# A minibinder for a Bradyrhizobium Hpt domain-containing protein

Target, an Hpt domain-containing protein from Bradyrhizobium (possibly one domain of it): MKDVETFDKDVLRQLISELGPEDTAEVLRAFLDDTNRKIAVLDTACPDPVLVRQEAHSIKSSAGTFGFLTLSMLASEVEQYALCMSPEQLKKATLSLRKIIEETVDFARSVLLAANMEIE

Starting binder: MKRFTPEDIERILRYFRDSTFGRILRYYARTSGNPEKLRRIMRRFLKRKFPDYEFDDEDIDELFNIIQYIIDDD

The two are predicted to dock like this:
């Protein structure tokens, strides 16, 4: 697994130019905390397709806005098909979404925030 | 120093509605629950983007209130 998170550097570069690195880090932390909280909502033994669709829609929008493209694309797929999935498919999808959320949070914290938002 | 005119406010609102920056700030406003931090961020943004303008906390609150009524994130 080489680059599990595809993220759009231009989005964050522009946000840093508008807000500066400290305020950009602040809004990024808020996104990561909010997204990480959604794991608890999704990680149940019997996921509710309607609730999963709602949460996937939210994650698609927010991750896309911050340029986390892999997370946004997976969330978009889950949103699109959640109501048509079998219970087994839906559980598998929510586990995949959780995994990508965790990887996104780890990448952002260990690479972006630890490097003080210096993006090259 | 200049004060914001209604035309300036419209330009700021259009920028906020149409930009990635605006989407991120609206998201932060909805999720943070900390209006003091949002006000600080908005103040720094306005100082960077419109350095020739004077504004106070009342100006910032007015902009935020208008943004809350006008802008939904889909």
């Amino acid at each position: 697994m080489k680059d599990v998170e595809t993220f759009d550097k231009d989005v964050l570069r522009q946000l840093i130019s508008e807000l500066g690195p400290e305020d950009t880090a602040e809004v990024l932390r808020a996104f990561l905390d909010d997204t990480n909280r959604k794991i608890a909502v999704l990680d149940t033994a019997c996921p509710d397709p309607v609730l999963v669709r709602q949460e996937a829609h939210s994650i698609k929008s927010s991750a896309g806005t911050f340029g986390f493209l892999t997370l946004s694309m997976l969330a978009s797929e889950v949103e699109q098909y959640a109501l048509c999935m079998s219970p087994e498919q839906l559980k598998k999808a929510t586990l995949s979404l959780r995994k990508i959320i965790e990887e996104t949070v780890d990448f952002a914290r260990s690479v972006l925030l630890a490097a003080n938002m210096e993006i090259e | 120093m200049k004060r914001f005119t209604p035309e300036d406010i419209e330009r700021i609102l259009r920028y906020f509605r149409d930009s990635t920056f605006g989407r991120i700030l609206r998201y932060y406003a909805r999720t943070s629950g900390n209006p003091e931090k949002l006000r600080r961020i908005m103040r720094r943004f306005l100082k960077r983007k419109f350095p020739d303008y004077e504004f106070d906390d009342e100006d910032i609150d007015e902009l935020f209130n208008i943004i809350q009524y006008i802008i939904d994130d889909d």

All structures and all changes in binding came from prediction, not experiment.

## Helices 2 and 3 of the binder

The first variant put glutamine in place of Thr20, on helix 2, and left predicted binding essentially unchanged. Threonine had only grazed the target's Val11 and Thr65, whereas the longer glutamine lay against Leu15 and hydrogen-bonded to the Thr65 backbone. These contacts brought no evident benefit, so the starting binder remained the template, the design on which further substitutions were made.

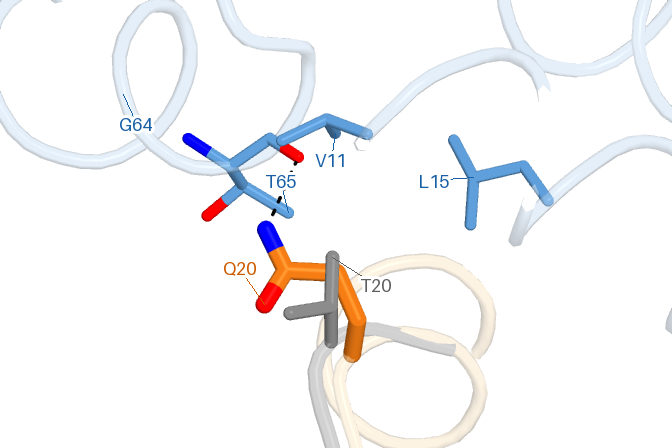
Glutamine (orange) in place of Thr20 (gray), with target residues Val11, Leu15, Gly64 and Thr65 (blue). The close-ups each come from a single predicted structure, whose polar contacts are dashed; the description keeps to bonds found in a majority of the models.

Tryptophan in place of Thr20, tyrosine in place of Arg40 and arginine in place of Ile41 were together predicted to impair binding severely. Ile41, on helix 3, had rested against target Asp23, while Arg40 had no stable partner. The variant could not be placed reliably on the target, leaving the cause unresolved.

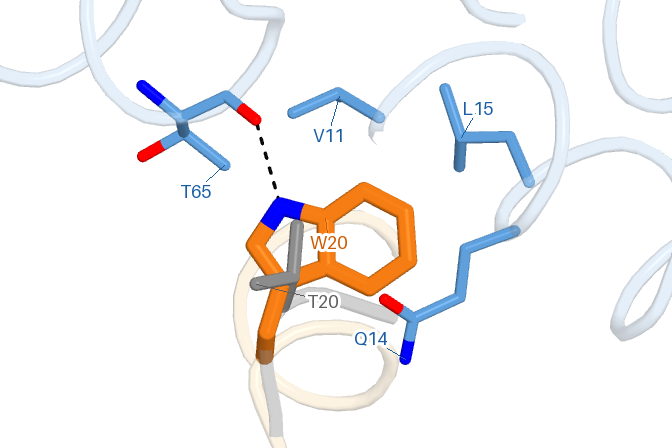
Tryptophan in place of Thr20, with target Val11, Gln14, Leu15 and Thr65.

With tyrosine in place of Arg48, on helix 3, the binder underperformed in silico. Arginine had leaned on target Leu19; the ring met Glu18 instead. The binder's Ile41 and Arg44 both picked up contacts with Leu19, so the contacts did not readily explain the decline.

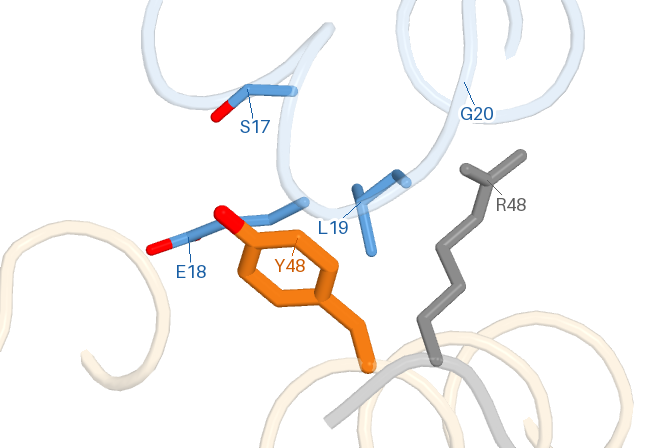
Tyrosine in place of Arg48, with target Ser17, Glu18, Leu19 and Gly20.

Asparagine in place of Lys49, with leucine in place of Asp72, made no appreciable difference to predicted binding. On helix 3, a glancing contact with target Glu18 became a hydrogen bond to its backbone, and binder Phe45 settled against target Leu19. Position 72, on helix 4, engaged the target in neither form.

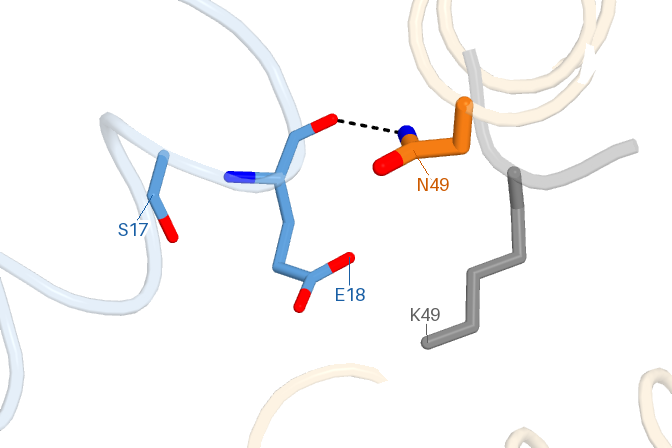
Asparagine in place of Lys49, with target Ser17 and Glu18.

A variant with arginine in place of Lys37, lysine in place of Arg40 and threonine in place of Asp74 performed on a par with the template in silico. Position 37, on helix 3, kept its positive charge and its salt bridge to target Glu26, which probably explained the tolerance. Neither Lys40 nor the terminal Thr74 found a lasting partner.

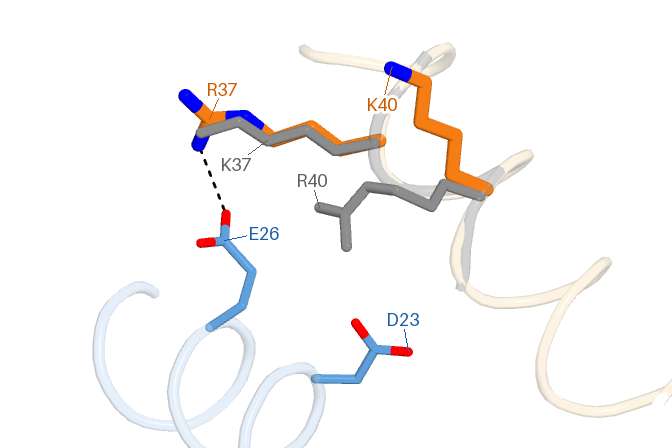
Arginine in place of Lys37 and lysine in place of Arg40, with target Asp23 and Glu26.

Histidine in place of Thr20, glutamine in place of Arg23 and leucine in place of Tyr28, all on helix 2, made the design less likely to bind, by the model. Tyr28 had covered the target's Glu26, Val27 and Ala30 and hydrogen-bonded to Glu26; leucine, shorter and lacking a hydroxyl, reached only Val27. Binder Phe21 also lost target Glu18. These losses may have outweighed the packing of His20 against target Val11, Gln14 and Leu15, although no substitution was tested alone.

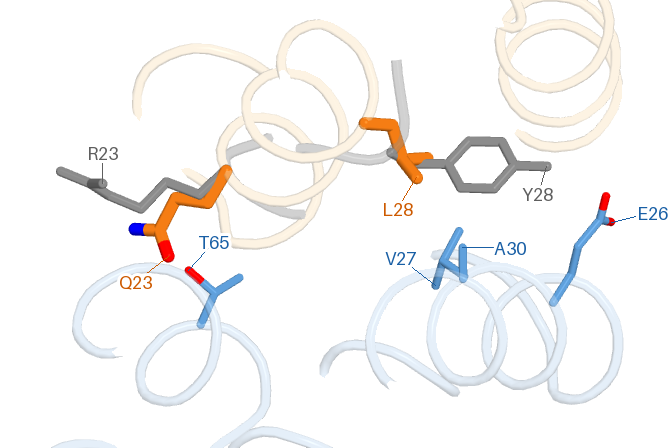
Leucine in place of Tyr28 and glutamine in place of Arg23, with target Glu26, Val27, Ala30 and Thr65.

The combination of glutamine in place of Thr20, valine in place of Ile24 and asparagine in place of Arg44 outperformed the template in silico. On helix 2, the smaller valine kept isoleucine's contacts with the largely nonpolar target patch of Leu15, Val27, Thr65 and Phe66. On helix 3, a hydrogen bond replaced the salt bridge to target Asp23. Gln20 repeated contacts that had not helped alone, suggesting that the gain required at least one of the other substitutions. This variant became the template.

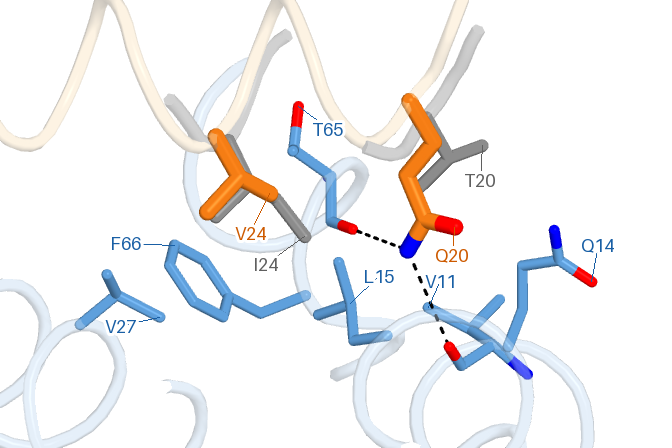
Valine in place of Ile24 and glutamine in place of Thr20, with target Leu15, Val27, Thr65 and Phe66.

## Around the target's Glu18 and Leu19

Asparagine in place of Lys49, now on its own, left the design about as likely to bind, by the model. In this template lysine formed a salt bridge with target Glu18. Asparagine bonded to that residue's backbone instead, while binder Arg48 lost its hydrogen bonds to the Glu18 and Leu19 backbone. The two polar arrangements seemed interchangeable, and Lys49 stayed.

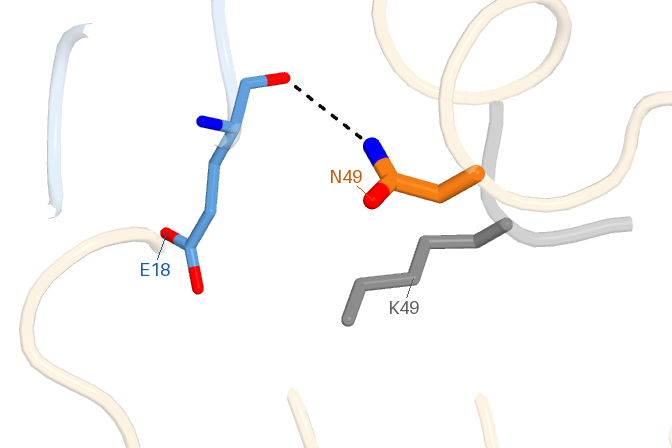
Asparagine in place of Lys49, with target Glu18.

The variant with threonine in place of Phe45, on helix 3, was predicted to bind more weakly. Phenylalanine had merely brushed target Glu18, and threonine skimmed Glu18 and Leu19, but binder Arg48 no longer rested on Leu19. A ring at position 45 may therefore have supported the neighboring packing.

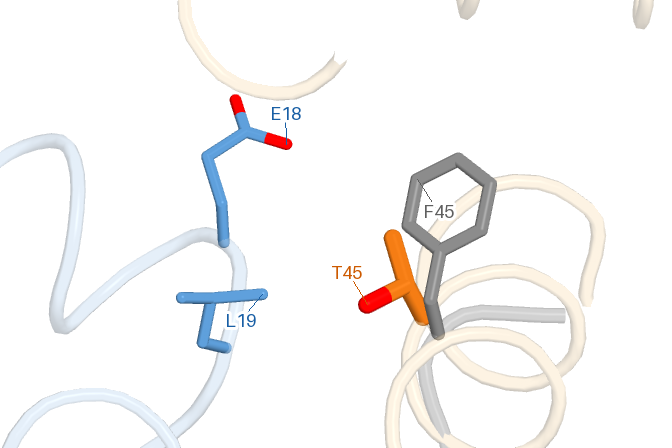
Threonine in place of Phe45, with target Glu18 and Leu19.

## The target's nonpolar patch and its acidic border

Arginine in place of Tyr15, asparagine in place of Arg23 and phenylalanine in place of Val24 made binding far less likely, by the model. Helix 1 lost the hydrogen bond from Tyr15 to target Glu18, and binder Arg48 released that residue's backbone. The bulky Phe24 met target Val11 instead of Val27, while position 23 still only grazed Thr65. Either the lost bonds or a poorly fitting ring could have been responsible.

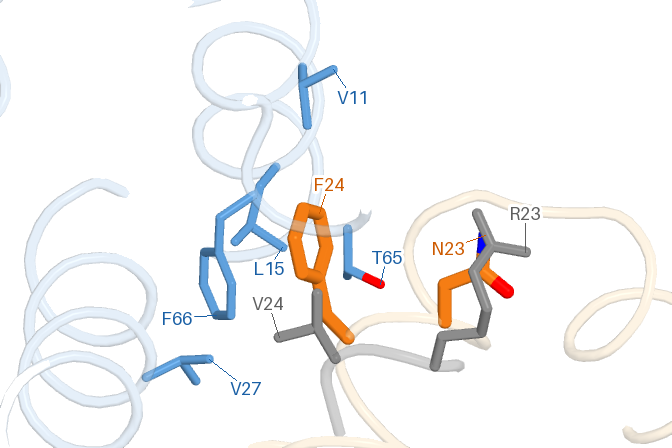
Phenylalanine in place of Val24 and asparagine in place of Arg23, with target Val11, Leu15, Val27, Thr65 and Phe66.

With tryptophan in place of Tyr28 and glutamine in place of Thr31, the binder underperformed by a wide margin in silico. Tryptophan lacked tyrosine's hydrogen bond to target Glu26 and its contact with Ala30. Gln31 scarcely reached target Asp34, where threonine had sat closely, and binder Tyr27 lost its packing there too. This stretch of helix 2 apparently could not accommodate the larger pair.

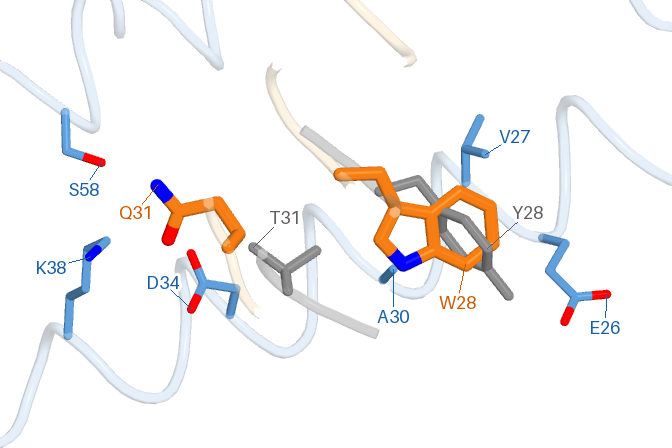
Tryptophan in place of Tyr28 and glutamine in place of Thr31, with target Glu26, Val27, Ala30 and Asp34.

Leucine in place of Arg40 and glutamate in place of Asn44 were jointly predicted to impair binding. In this template both original residues held target Asp23, Arg40 by a salt bridge and Asn44 by a hydrogen bond. Both links vanished, although binder Lys37 gained a bridge to Asp23. Removing a positive charge and adding a negative one probably suited this acidic surface poorly.

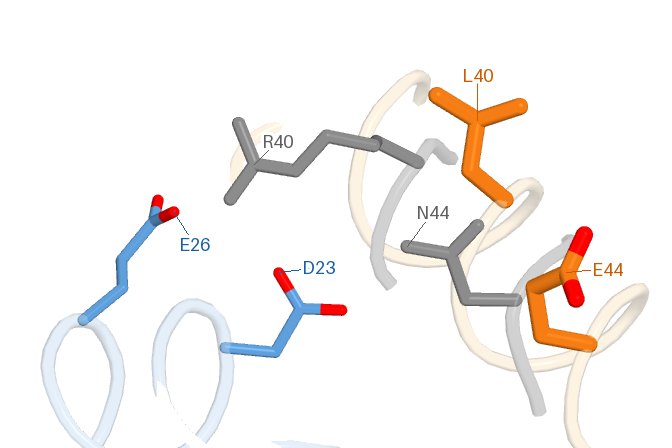
Leucine in place of Arg40 and glutamate in place of Asn44, with target Asp23 and Glu26.

Lysine in place of Val24 gave a variant predicted to bind more tightly. It gave up target Val27 but kept Leu15, Thr65 and Phe66, and took over from binder Gln20 the hydrogen bond to the Thr65 backbone. Plausibly, its hydrocarbon stem served the nonpolar patch while its amine reached a carbonyl. The binder's Phe21, Ile41 and Phe45 also gained packing against target Leu15, Leu19 and Glu18, respectively, though Arg48 lost its bonds to the target backbone. Lys24 was carried forward.

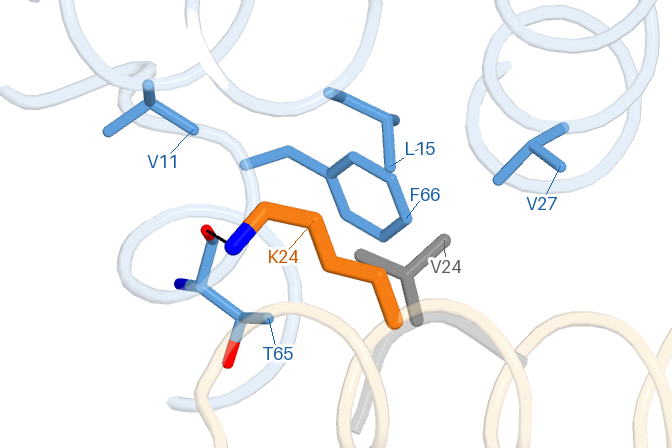
Lysine in place of Val24, with target Val11, Leu15, Val27, Thr65 and Phe66.

## The middle of the binder's helix 3

A variant bearing phenylalanine in place of Ile41 and proline in place of Phe45 was predicted to bind far more weakly. The original pair had covered target Glu18, Leu19 and Asp23, and no dependable complex emerged for their replacements. Proline may have disrupted the helix, or the ring at position 41 crowded the interface.

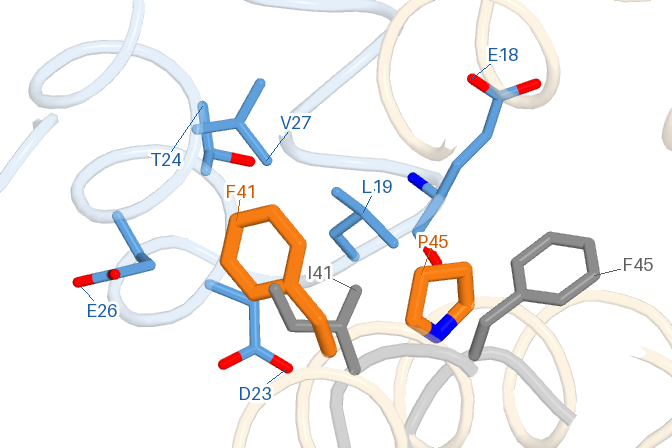
Phenylalanine in place of Ile41 and proline in place of Phe45, overlaid on the template's pose, with target Glu18, Leu19 and Asp23.

Lysine in place of Arg43 was neutral in silico and was not retained. The exchange preserved the charge, and neither side chain consistently touched the target.

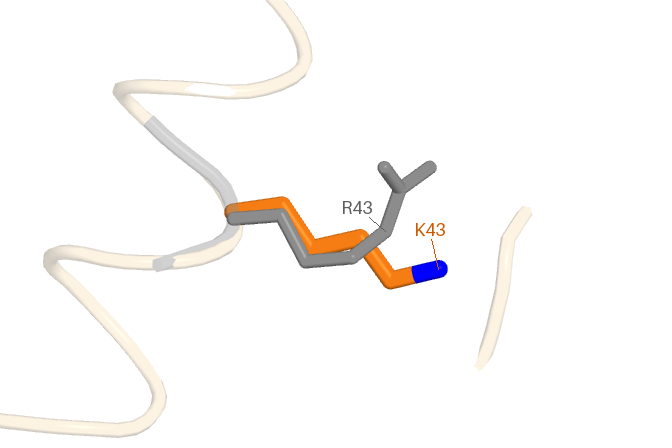
Lysine in place of Arg43, with no target residue near enough to show.

Pairing lysine in place of Arg43 with tyrosine in place of Phe45 was predicted to improve binding, and both were kept. Because Lys43 alone had been neutral and still had no target partner, tyrosine was the likely cause. It lay against target Glu18 and Leu19 just as phenylalanine had, so the contacts did not reveal what its hydroxyl added.

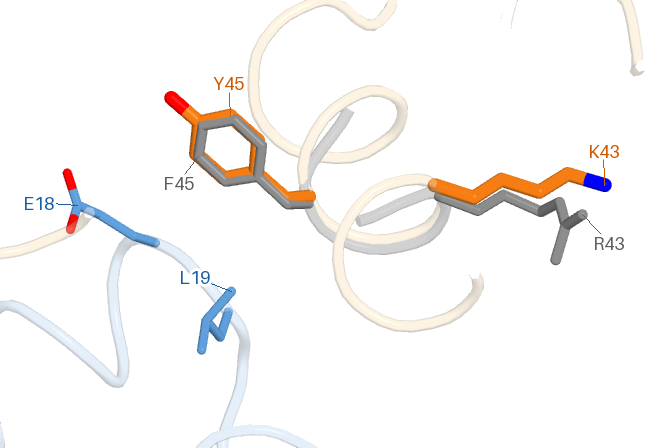
Tyrosine in place of Phe45 and lysine in place of Arg43, with target Glu18 and Leu19.

## The interface as a whole

The best design carried Gln20, Lys24, Lys43, Asn44 and Tyr45. It far outperformed the starting binder in silico, and its interface was predicted with confidence.

Final binder: MKRFTPEDIERILRYFRDSQFGRKLRYYARTSGNPEKLRRIMKNYLKRKFPDYEFDDEDIDELFNIIQYIIDDD

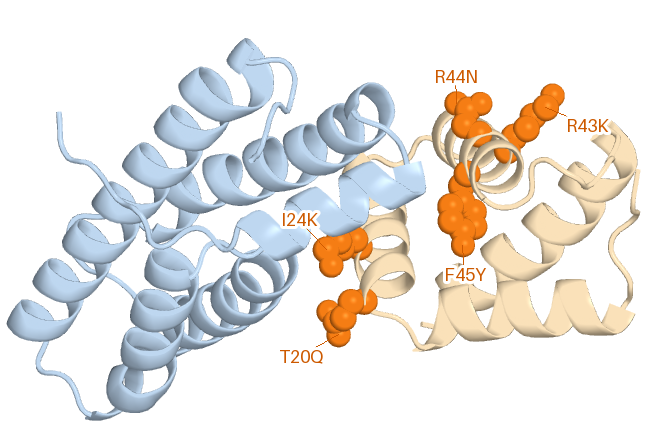
The final complex, with the target pale blue, the binder pale orange and side chains that differ from the start as orange spheres.

On helix 2, the predictions favored nonpolar packing combined with hydrogen bonds. Phe21 covered target Leu15, Glu18 and Leu19; Tyr27 lay against target Phe31, Ser62 and Phe66 and bonded to Asp34; and Tyr28 spanned target Val27 and Ala30 and bonded to Glu26. Compact Thr31 adjoined target Asp34, and Arg23 bonded to target Ser61 and Thr65. Position 24 did best with lysine, flexible and able to reach the target backbone.

On helix 3, they favored positive or neutral polar groups facing the target's acids: lysine or arginine at 37 for Glu26, and Asn44 for Asp23. Ile41, Arg48 and a ring at 45, preferably tyrosine, gathered around target Leu19, while Tyr15 held target Glu18 from helix 1.

The predictions disfavored threonine at binder position 45 and tyrosine at 48. Less certainly, since these occurred only in combinations, they argued against rings at 20 or 24, glutamate at 44, proline at 45, and replacing Tyr15, Tyr28, Thr31 or Ile41.